# A nanobody against a DUF4242 domain-containing protein

The starting design is a 118-residue nanobody directed at a DUF4242 domain-containing protein from Hyphomicrobiales. The target sequence may represent one domain of that protein.

Target: MASYYVVQSFTSGKSGTFPDTPIQAQSVDQARRLAQRLAAKKEMVIAFMRDGNPKTGDYGDPKLIFAYGKELPEELADMEKV

Starting design: QVQLVESGGGLVQPGGSLRLSCAASGFTLSDYIMIWVRQAPGKGPEWIAYIYDFIKLTRDDSTKGRFTISRDNAKNTLYLQMTSLKPEDTALYYCARPTDDGSGSYYRGPGTQVTVSS

Here is the predicted structure of the unmutated complex.
Amino acid sequence: MASYYVVQSFTSGKSGTFPDTPIQAQSVDQARRLAQRLAAKKEMVIAFMRDGNPKTGDYGDPKLIFAYGKELPEELADMEKV
Amino acid sequence: QVQLVESGGGLVQPGGSLRLSCAASGFTLSDYIMIWVRQAPGKGPEWIAYIYDFIKLTRDDSTKGRFTISRDNAKNTLYLQMTSLKPEDTALYYCARPTDDGSGSYYRGPGTQVTVSS
């Protein structure tokens, strides 16, 4: 069983909001802490993970670690939260 | 060898619909952030939709409820479904993949023109 963790943030600029390069974290705790720090200065931050089996390549549905922002995607409301 | 080629634009009446396509080659589209951007005459570029993994976002302030981003991984193709088109939507539309180097640069196609005229 292996997991991956992603923090996606969005920067507000003069031409609107733009996605940043996603950051891969090494744990739920690391992803949450990074996302919380980014939320202080970013327009939107979404941190999520997936569990999977690297032997088979099967990965499960995404699980939400942290979300911040004015108009978050509606899909987040139904995600399992960690 | 990253290449993006848009299609599906054209002249349409207000209230009409168009589906734009962005054919990608040289990379696997589902592994990357992809965005749709538009640029109207005399204005700067405006991002309008974003997809990464399961996350899809459309800008609320100008296109909410009217534009939907999607992709077909088997065809390595990105889509923008546009409905209820308005003259204000007239622009050159292009898809883009931000570069991985943090520079703010992106790969883009030449774009497809959408003209909405009453």
């Amino acid at each position: 069983m292996a997991s991956y963790y992603v923090v996606q943030s969005f920067t507000s600029g003069k031409s609107g909001t733009f996605p940043d390069t996603p950051i891969q974290a090494q744990s739920v705790d690391q992803a949450r802490r990074l996302a919380q720090r980014l939320a202080a200065k970013k327009e939107m931050v979404i941190a999520f993970m997936r569990d999977g089996n690297p032997k088979t390549g099967d990965y499960g549905d995404p699980k939400l670690i942290f979300a911040y922002g004015k108009e978050l995607p509606e899909e987040l409301a139904d995600m399992e939260k960690v | 060898q990253v290449q993006l080629v848009e299609s599906g634009g054209g002249l349409v009446q207000p209230g009409g619909s168009l589906r734009l396509s962005c054919a990608a080659s040289g990379f696997t589209l589902s592994d990357y952030i992809m965005i749709w951007v538009r640029q109207a005459p005399g204005k700067g570029p405006e991002w309008i939709a974003y997809i990464y993994d399961f996350i899809k976002l459309t800008r609320d302030d100008s296109t909410k409820g009217r534009f939907t981003i999607s992709r077909d991984n088997a065809k390595n193709t990105l889509y923008l479904q546009m409905t209820s088109l308005k003259p204000e939507d007239t622009a050159l539309y292009y898809c883009a993949r931000p570069t991985d180097d943090g520079s703010g640069s992106y790969y883009r196609g030449p774009g497809t023109q959408v003209t909405v005229s009453s």

Residues are numbered sequentially along each chain, without an antibody numbering scheme. All structures and effects described here are computed predictions, and none has been tested by experiment.

The binder engages the target mainly through its second complementarity-determining region, CDR2. Its Phe54, Ile55 and Leu57 cover a nonpolar surface that includes target Phe10, Ile46, Phe48, Pro73 and Leu76. Binder Tyr50 forms a hydrogen bond with target Gln8, and binder Asp53 a salt bridge with target Arg50. Alongside, the binder's Ile33, Ile35, Trp47 and Tyr52 line the target stretch from Thr17 to Pro22.

## Step 1: Ile33Val

The Ile33Val variant is predicted to bind about as strongly as the starting design. In CDR1, isoleucine rests against target Pro19 and Pro22, and valine reaches both despite being one carbon smaller, which suggests that the extra carbon adds little. Elsewhere, binder Asp53 gains a hydrogen bond to target Tyr4, while binder Trp47 loses its packing against target Thr17. The starting design is retained.

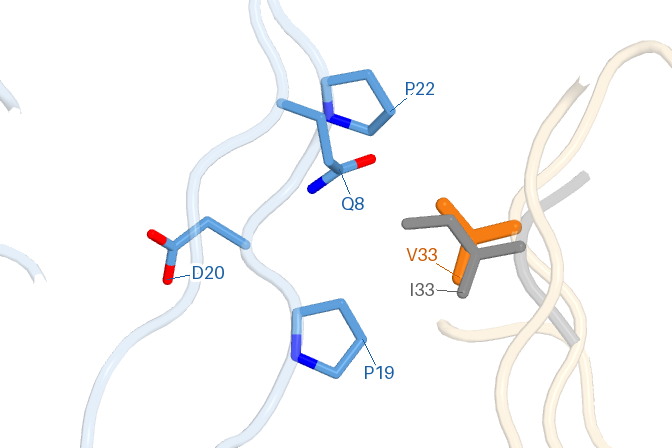
Ile33Val, with the old side chain in gray, the new one in orange, and target Gln8, Pro19, Asp20 and Pro22 in blue. These views use one predicted model apiece and draw its polar contacts as dashes; a bond that most other predictions lack is treated as absent in the text.

## Step 2: Pro98Gly

With Pro98Gly, the binder is expected to bind about as tightly as before. Neither residue makes a lasting contact with the target from this CDR3 position. Exchanging rigid proline for flexible glycine appears to be tolerated, although binder Ile35 no longer touches target Phe18. The replacement is not carried forward.

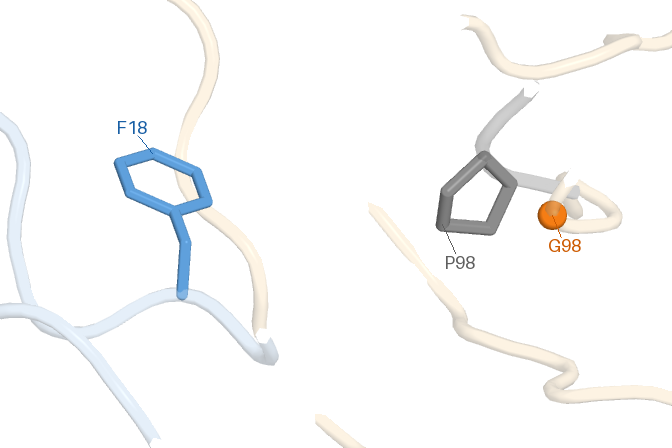
Pro98Gly, shown with target Phe18.

## Step 3: Phe54Gly

The computed verdict on Phe54Gly is improved binding. The CDR2 phenylalanine lies against target Phe48, Pro62, Leu76 and Met79. Glycine keeps none of these contacts, and the binder settles into a shifted pose. Its Ile35 now meets target Pro19, and its framework residues Val37 and Pro45 meet target Phe18 and Ser15, respectively. In exchange, binder Asp53, Ile55 and Leu57 give up their respective contacts with target Phe48, Ile46 and Phe10.

One reading is that the bulky ring, however well surrounded, holds the rest of the binder away from a better fit. Glycine may also let the loop turn more easily. This variant becomes the best design so far.

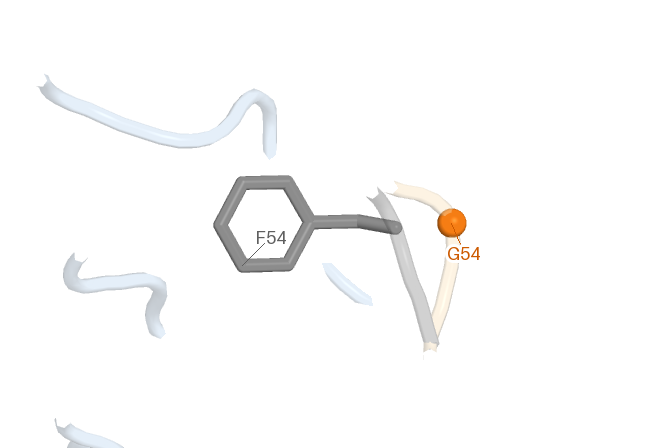
Phe54Gly, with the old binder laid onto the new pose and no target residue near enough to be drawn.

## Step 4: Pro98Asp

Against the target, the Pro98Asp variant is predicted to perform worse than the best design so far. Where proline has no persistent contact, aspartate forms a hydrogen bond to target Thr21, so the contacts alone do not explain the decline. The bond may fail to repay the cost of drawing a charged group partly out of water. Pro98 stays.

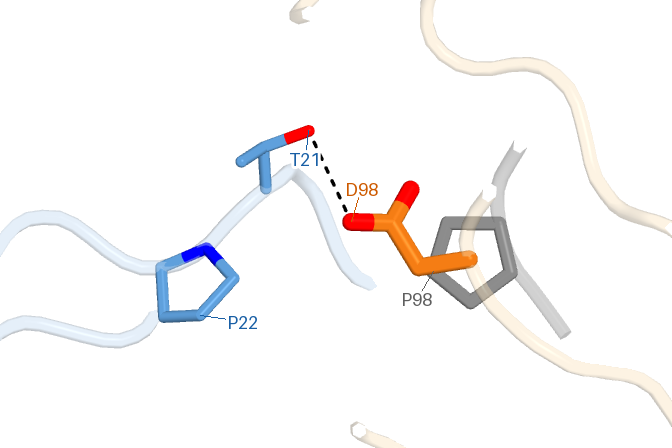
Pro98Asp beside target Thr21 and Pro22.

## Step 5: Tyr52Arg

Modelled binding of the Tyr52Arg variant is weaker than that of the best design so far. In the shifted pose, this CDR2 tyrosine touches target Val6 and Pro22, whereas arginine reaches only Val6. A flexible, charged side chain is probably a poor substitute for a flat ring against these nonpolar residues. The tyrosine is kept.

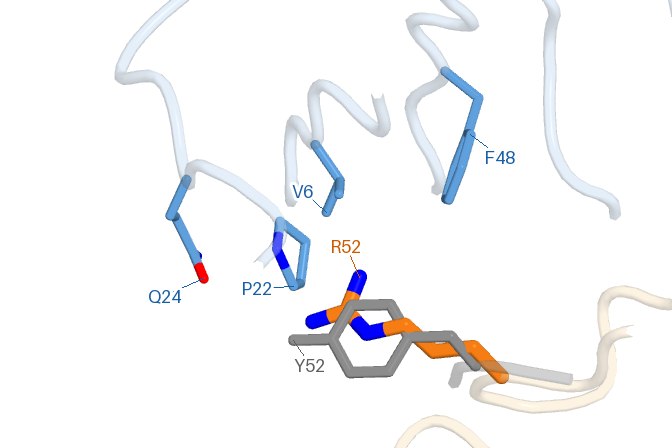
Tyr52Arg among target Val6, Pro22, Gln24 and Phe48.

## Step 6: Ile55Trp

With Ile55Trp, the binder is expected to bind far less tightly. The CDR2 isoleucine fits against target Phe48 and Pro62. The tryptophan variant cannot be placed reliably on the target, so its contacts are unknown. Both side chains are hydrophobic, which points to the size or shape of the indole as the likely difficulty. Ile55 remains.

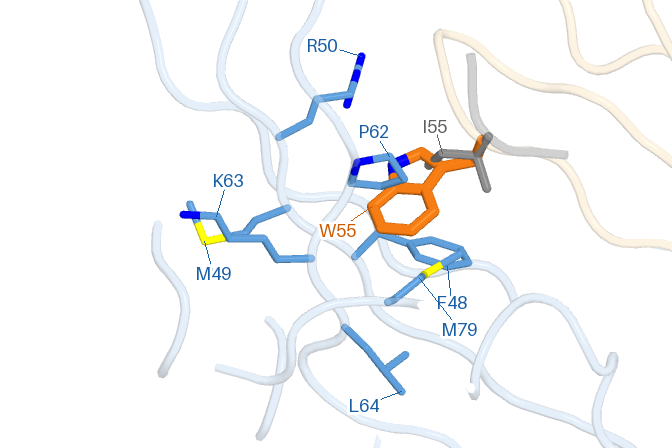
Ile55Trp, with the variant laid onto the earlier design's pose near target residues including Phe48, Pro62 and Met79.

## Step 7: Tyr52Phe

The verdict on Tyr52Phe is a predicted reduction in binding. Phenylalanine preserves the contact with target Pro22 but loses the one with target Val6, while binder Ile55 gains a contact with target Met79. Arginine and phenylalanine thus each keep a different one of tyrosine's partners, suggesting that the full reach of the ring and its hydroxyl matters here. The replacement is dropped.

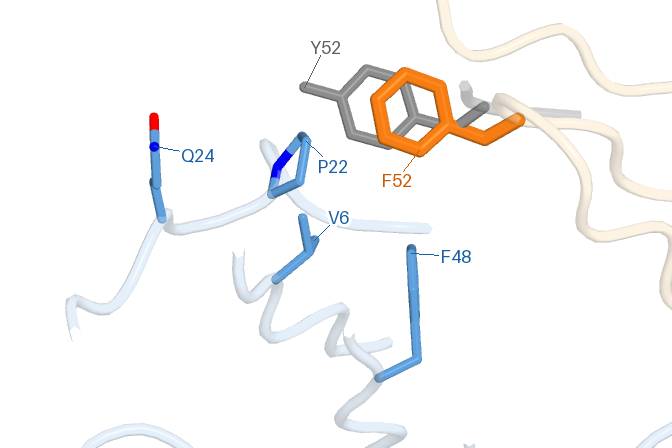
Tyr52Phe, shown with target Val6, Pro22, Gln24 and Phe48.

## Step 8: Tyr106Pro

The Tyr106Pro variant is computed to fare worse than the best design so far. This CDR3 tyrosine lies against target Phe18 and Pro19 and forms a hydrogen bond with the backbone of the latter. Proline makes no stable contact with the target. The loss of both packing and a polar anchor plausibly accounts for the result, though proline may also distort the binder's backbone. Tyr106 is retained.

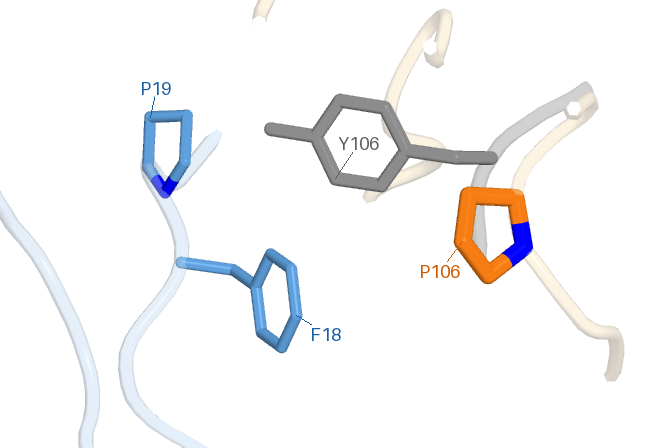
Tyr106Pro next to target Phe18 and Pro19.

## Step 9: Tyr50Glu

The Tyr50Glu variant is predicted to bind far less strongly than the best design so far. From CDR2, tyrosine nestles against target Gln8, Phe10 and Pro19 and forms a hydrogen bond with the glutamine. With glutamate, no dependable bound arrangement emerges. A carboxylate can accept hydrogen bonds, but it offers no aromatic face and would probably be costly to bury beside phenylalanine and proline. The variant is set aside.

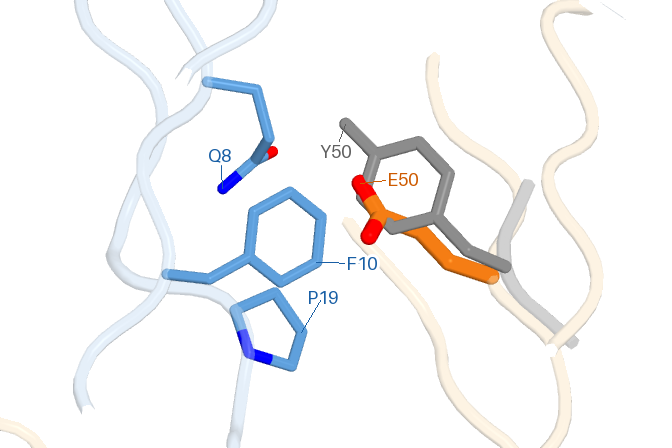
Tyr50Glu, shown with target Gln8, Phe10 and Pro19.

## Step 10: Lys56Leu

With Lys56Leu, binding is expected to weaken. Both lysine and leucine only graze target Glu75 from this CDR2 position, so direct contacts explain little. Further along the chain, binder Asp60 loses its packing against target Pro73 and its hydrogen bond to the backbone of target Glu74. Lysine's positive charge may also suit this acidic part of the target at a distance. Lys56 stays.

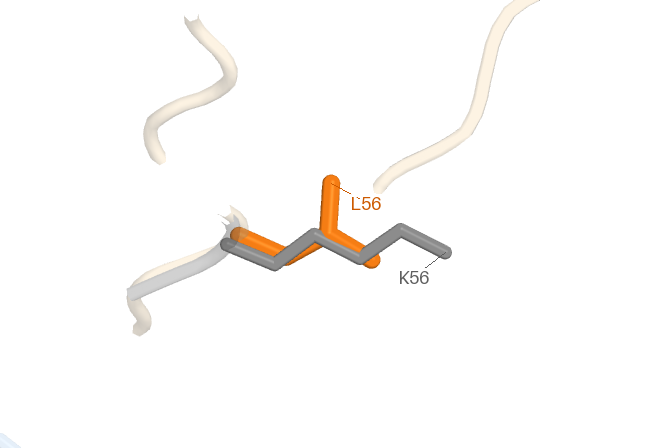
Lys56Leu, with no target residue close enough to be drawn.

## Step 11: Leu57His

The computed verdict on Leu57His is greatly reduced binding. The CDR2 leucine rests on target Pro73, a pairing of two aliphatic surfaces. The histidine variant yields no trustworthy pose from which to read new contacts. Its flat, polar ring presumably matches this surface poorly in both shape and chemistry. The leucine is kept.

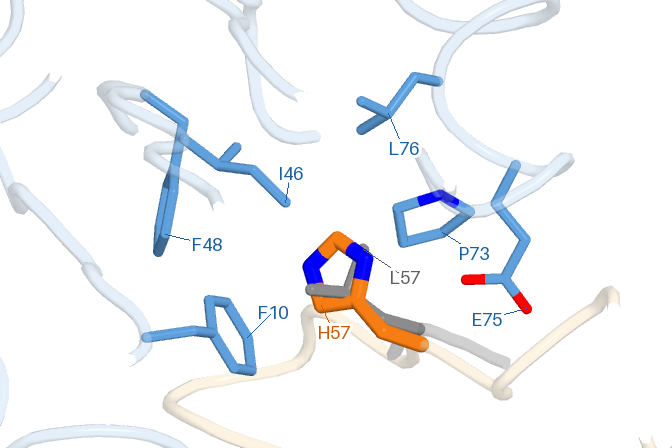
Leu57His amid target Phe10, Ile46, Phe48, Pro73, Glu75 and Leu76.

## Step 12: Thr58Val

Against the target, the Thr58Val variant is predicted to do worse than the best design so far. This CDR2 threonine forms hydrogen bonds to target Glu75 through both its backbone and its side chain. Valine has nearly the same shape but carries a methyl in place of the hydroxyl, and keeps only the backbone bond. The hydroxyl therefore appears useful, although binder Asp60 again loses its contacts with target Pro73 and Glu74, which may contribute. Thr58 remains.

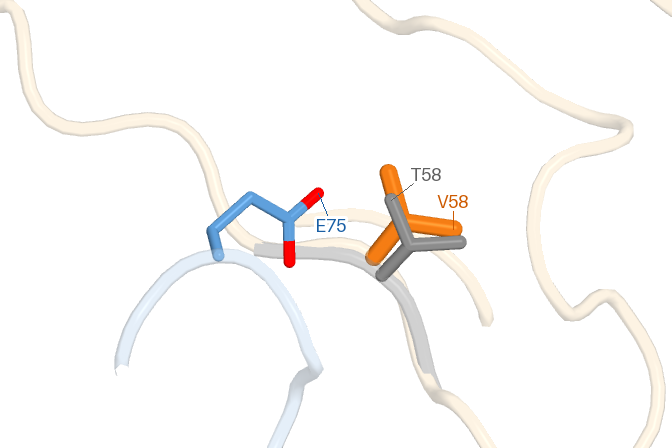
Thr58Val beside target Glu75.

## Step 13: Tyr52Ile

Modelled binding of the Tyr52Ile variant is far weaker than that of the best design so far. Tyrosine spans target Val6 and Pro22, whereas the isoleucine variant has no well-defined placement on the target. Hydrophobicity alone seems insufficient: a short, branched side chain probably reproduces tyrosine's reach even less well than arginine or phenylalanine does. Tyr52 is again retained.

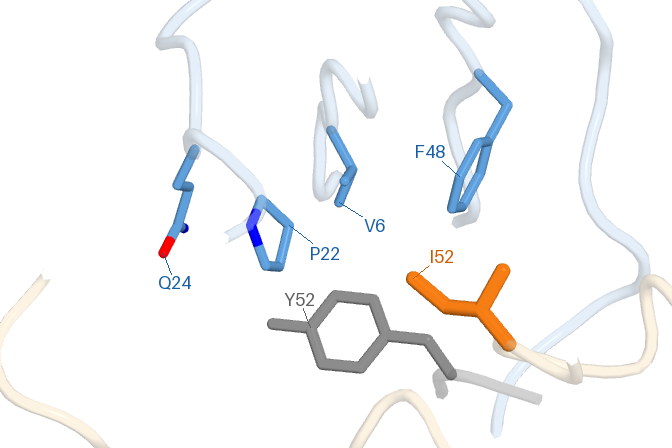
Tyr52Ile among target Val6, Pro22, Gln24 and Phe48.

## Step 14: Ile33Pro

With Ile33Pro, the binder is expected to bind more tightly. In the current pose isoleucine touches only target Pro22, while proline meets both target Pro19 and Pro22. CDR2 adjusts too: binder Tyr52 reaches target Phe48, binder Ile55 reaches target Met79, and binder Asp53 forms a hydrogen bond to target Tyr4. The binder's framework residues Pro45, Trp47 and Asp60 lose their respective contacts with target Phe18, Phe10 and Pro73.

The compact ring may fit the target's prolines better while stiffening CDR1. The earlier neutral result with valine suggests that trimming alone is not enough, though that step precedes the shift in pose. Ile33Pro joins Phe54Gly in the best design so far.

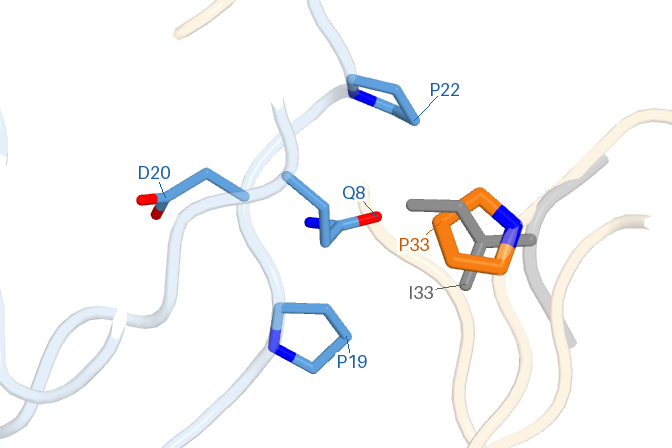
Ile33Pro, shown with target Gln8, Pro19, Asp20 and Pro22.

## Step 15: Tyr50Phe

The verdict on Tyr50Phe is a predicted gain in binding. Phenylalanine gives up the hydrogen bond to target Gln8 but still sits against target Gln8, Phe10 and Pro19. Together with the glutamate result, this suggests that the ring supplies the useful interaction, and that the hydroxyl costs more to remove from water than its bond returns. The same exchange is unfavorable at binder position 52, so each tyrosine has to be judged in its own surroundings. Tyr50Phe is carried forward.

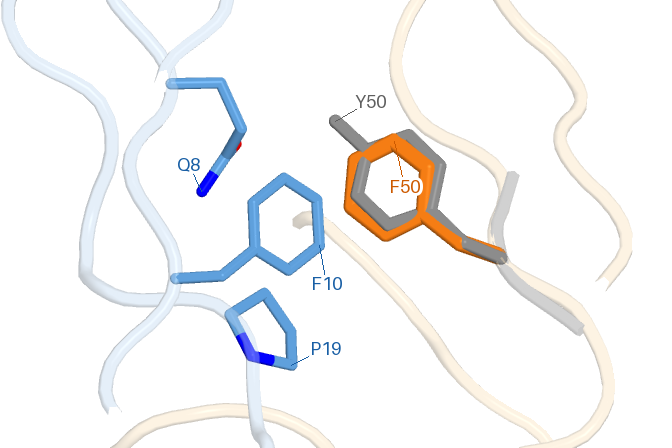
Tyr50Phe against target Gln8, Phe10 and Pro19.

## Step 16: Ile55Val

The Ile55Val variant is computed to perform about on par with the best design so far. Isoleucine touches target Phe48, Pro62 and Met79, and valine keeps all but the methionine. That contact appears dispensable, and the position seems to accept slight trimming much more readily than the bulk of tryptophan. Ile55 stays.

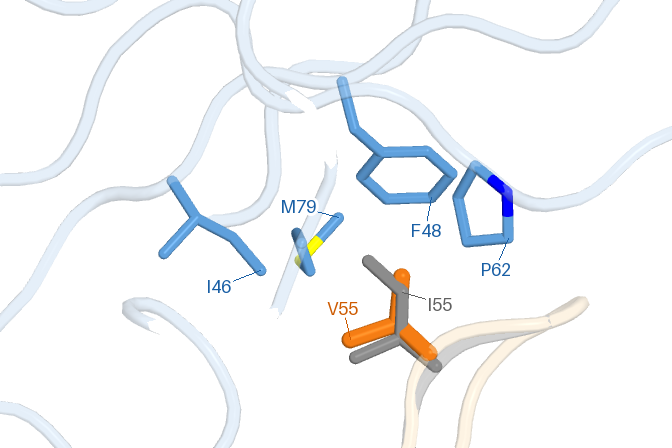
Ile55Val near target Ile46, Phe48, Pro62 and Met79.

## The design with Ile33Pro, Tyr50Phe and Phe54Gly

The best design overall carries Ile33Pro, Tyr50Phe and Phe54Gly. It is predicted to bind far better than the starting design, and its interface is modelled with confidence.

Final design: QVQLVESGGGLVQPGGSLRLSCAASGFTLSDYPMIWVRQAPGKGPEWIAFIYDGIKLTRDDSTKGRFTISRDNAKNTLYLQMTSLKPEDTALYYCARPTDDGSGSYYRGPGTQVTVSS

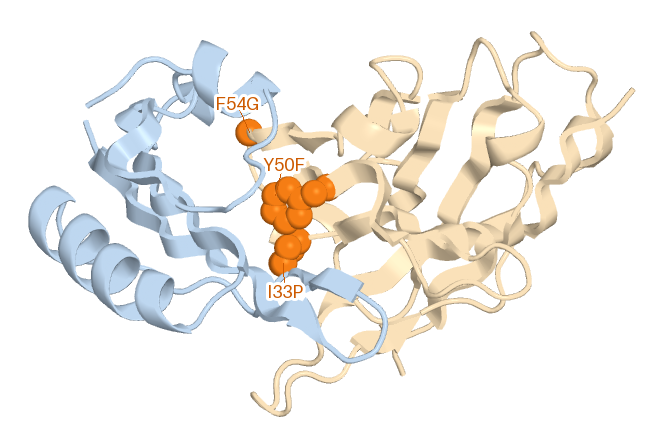
The whole final complex, with the target in pale blue, the binder in pale orange and the side chains that differ from the start as orange spheres.

## What this target wants from a binder

The predictions favor a closely fitted, largely nonpolar interface centered on CDR2. Binder position 50 does best with phenylalanine against target Gln8, Phe10 and Pro19, whereas position 52 prefers tyrosine beside target Pro22. Modest aliphatic side chains suit the neighboring surface: isoleucine or valine at binder position 55 against target Phe48 and Pro62, and leucine at 57 against target Pro73 and Leu76. Glycine is favored over phenylalanine at binder position 54, and proline over isoleucine at 33, facing target Pro19 and Pro22.

Around this center, the predictions favor keeping binder Tyr106 against target Phe18, the hydroxyl of binder Thr58 bonded to target Glu75, and binder Lys56 nearby. The salt bridge from binder Asp53 to target Arg50 appears in both the starting and final designs, though no step tests its worth.

The changes most strongly disfavored in the binder are a negative charge at 50, a short branched side chain at 52, a large ring at 55 and a polar ring at 57. Adding contacts is no sure guide either: aspartate at 98 gains a hydrogen bond yet lowers predicted binding, while phenylalanine at 50 gives one up and raises it.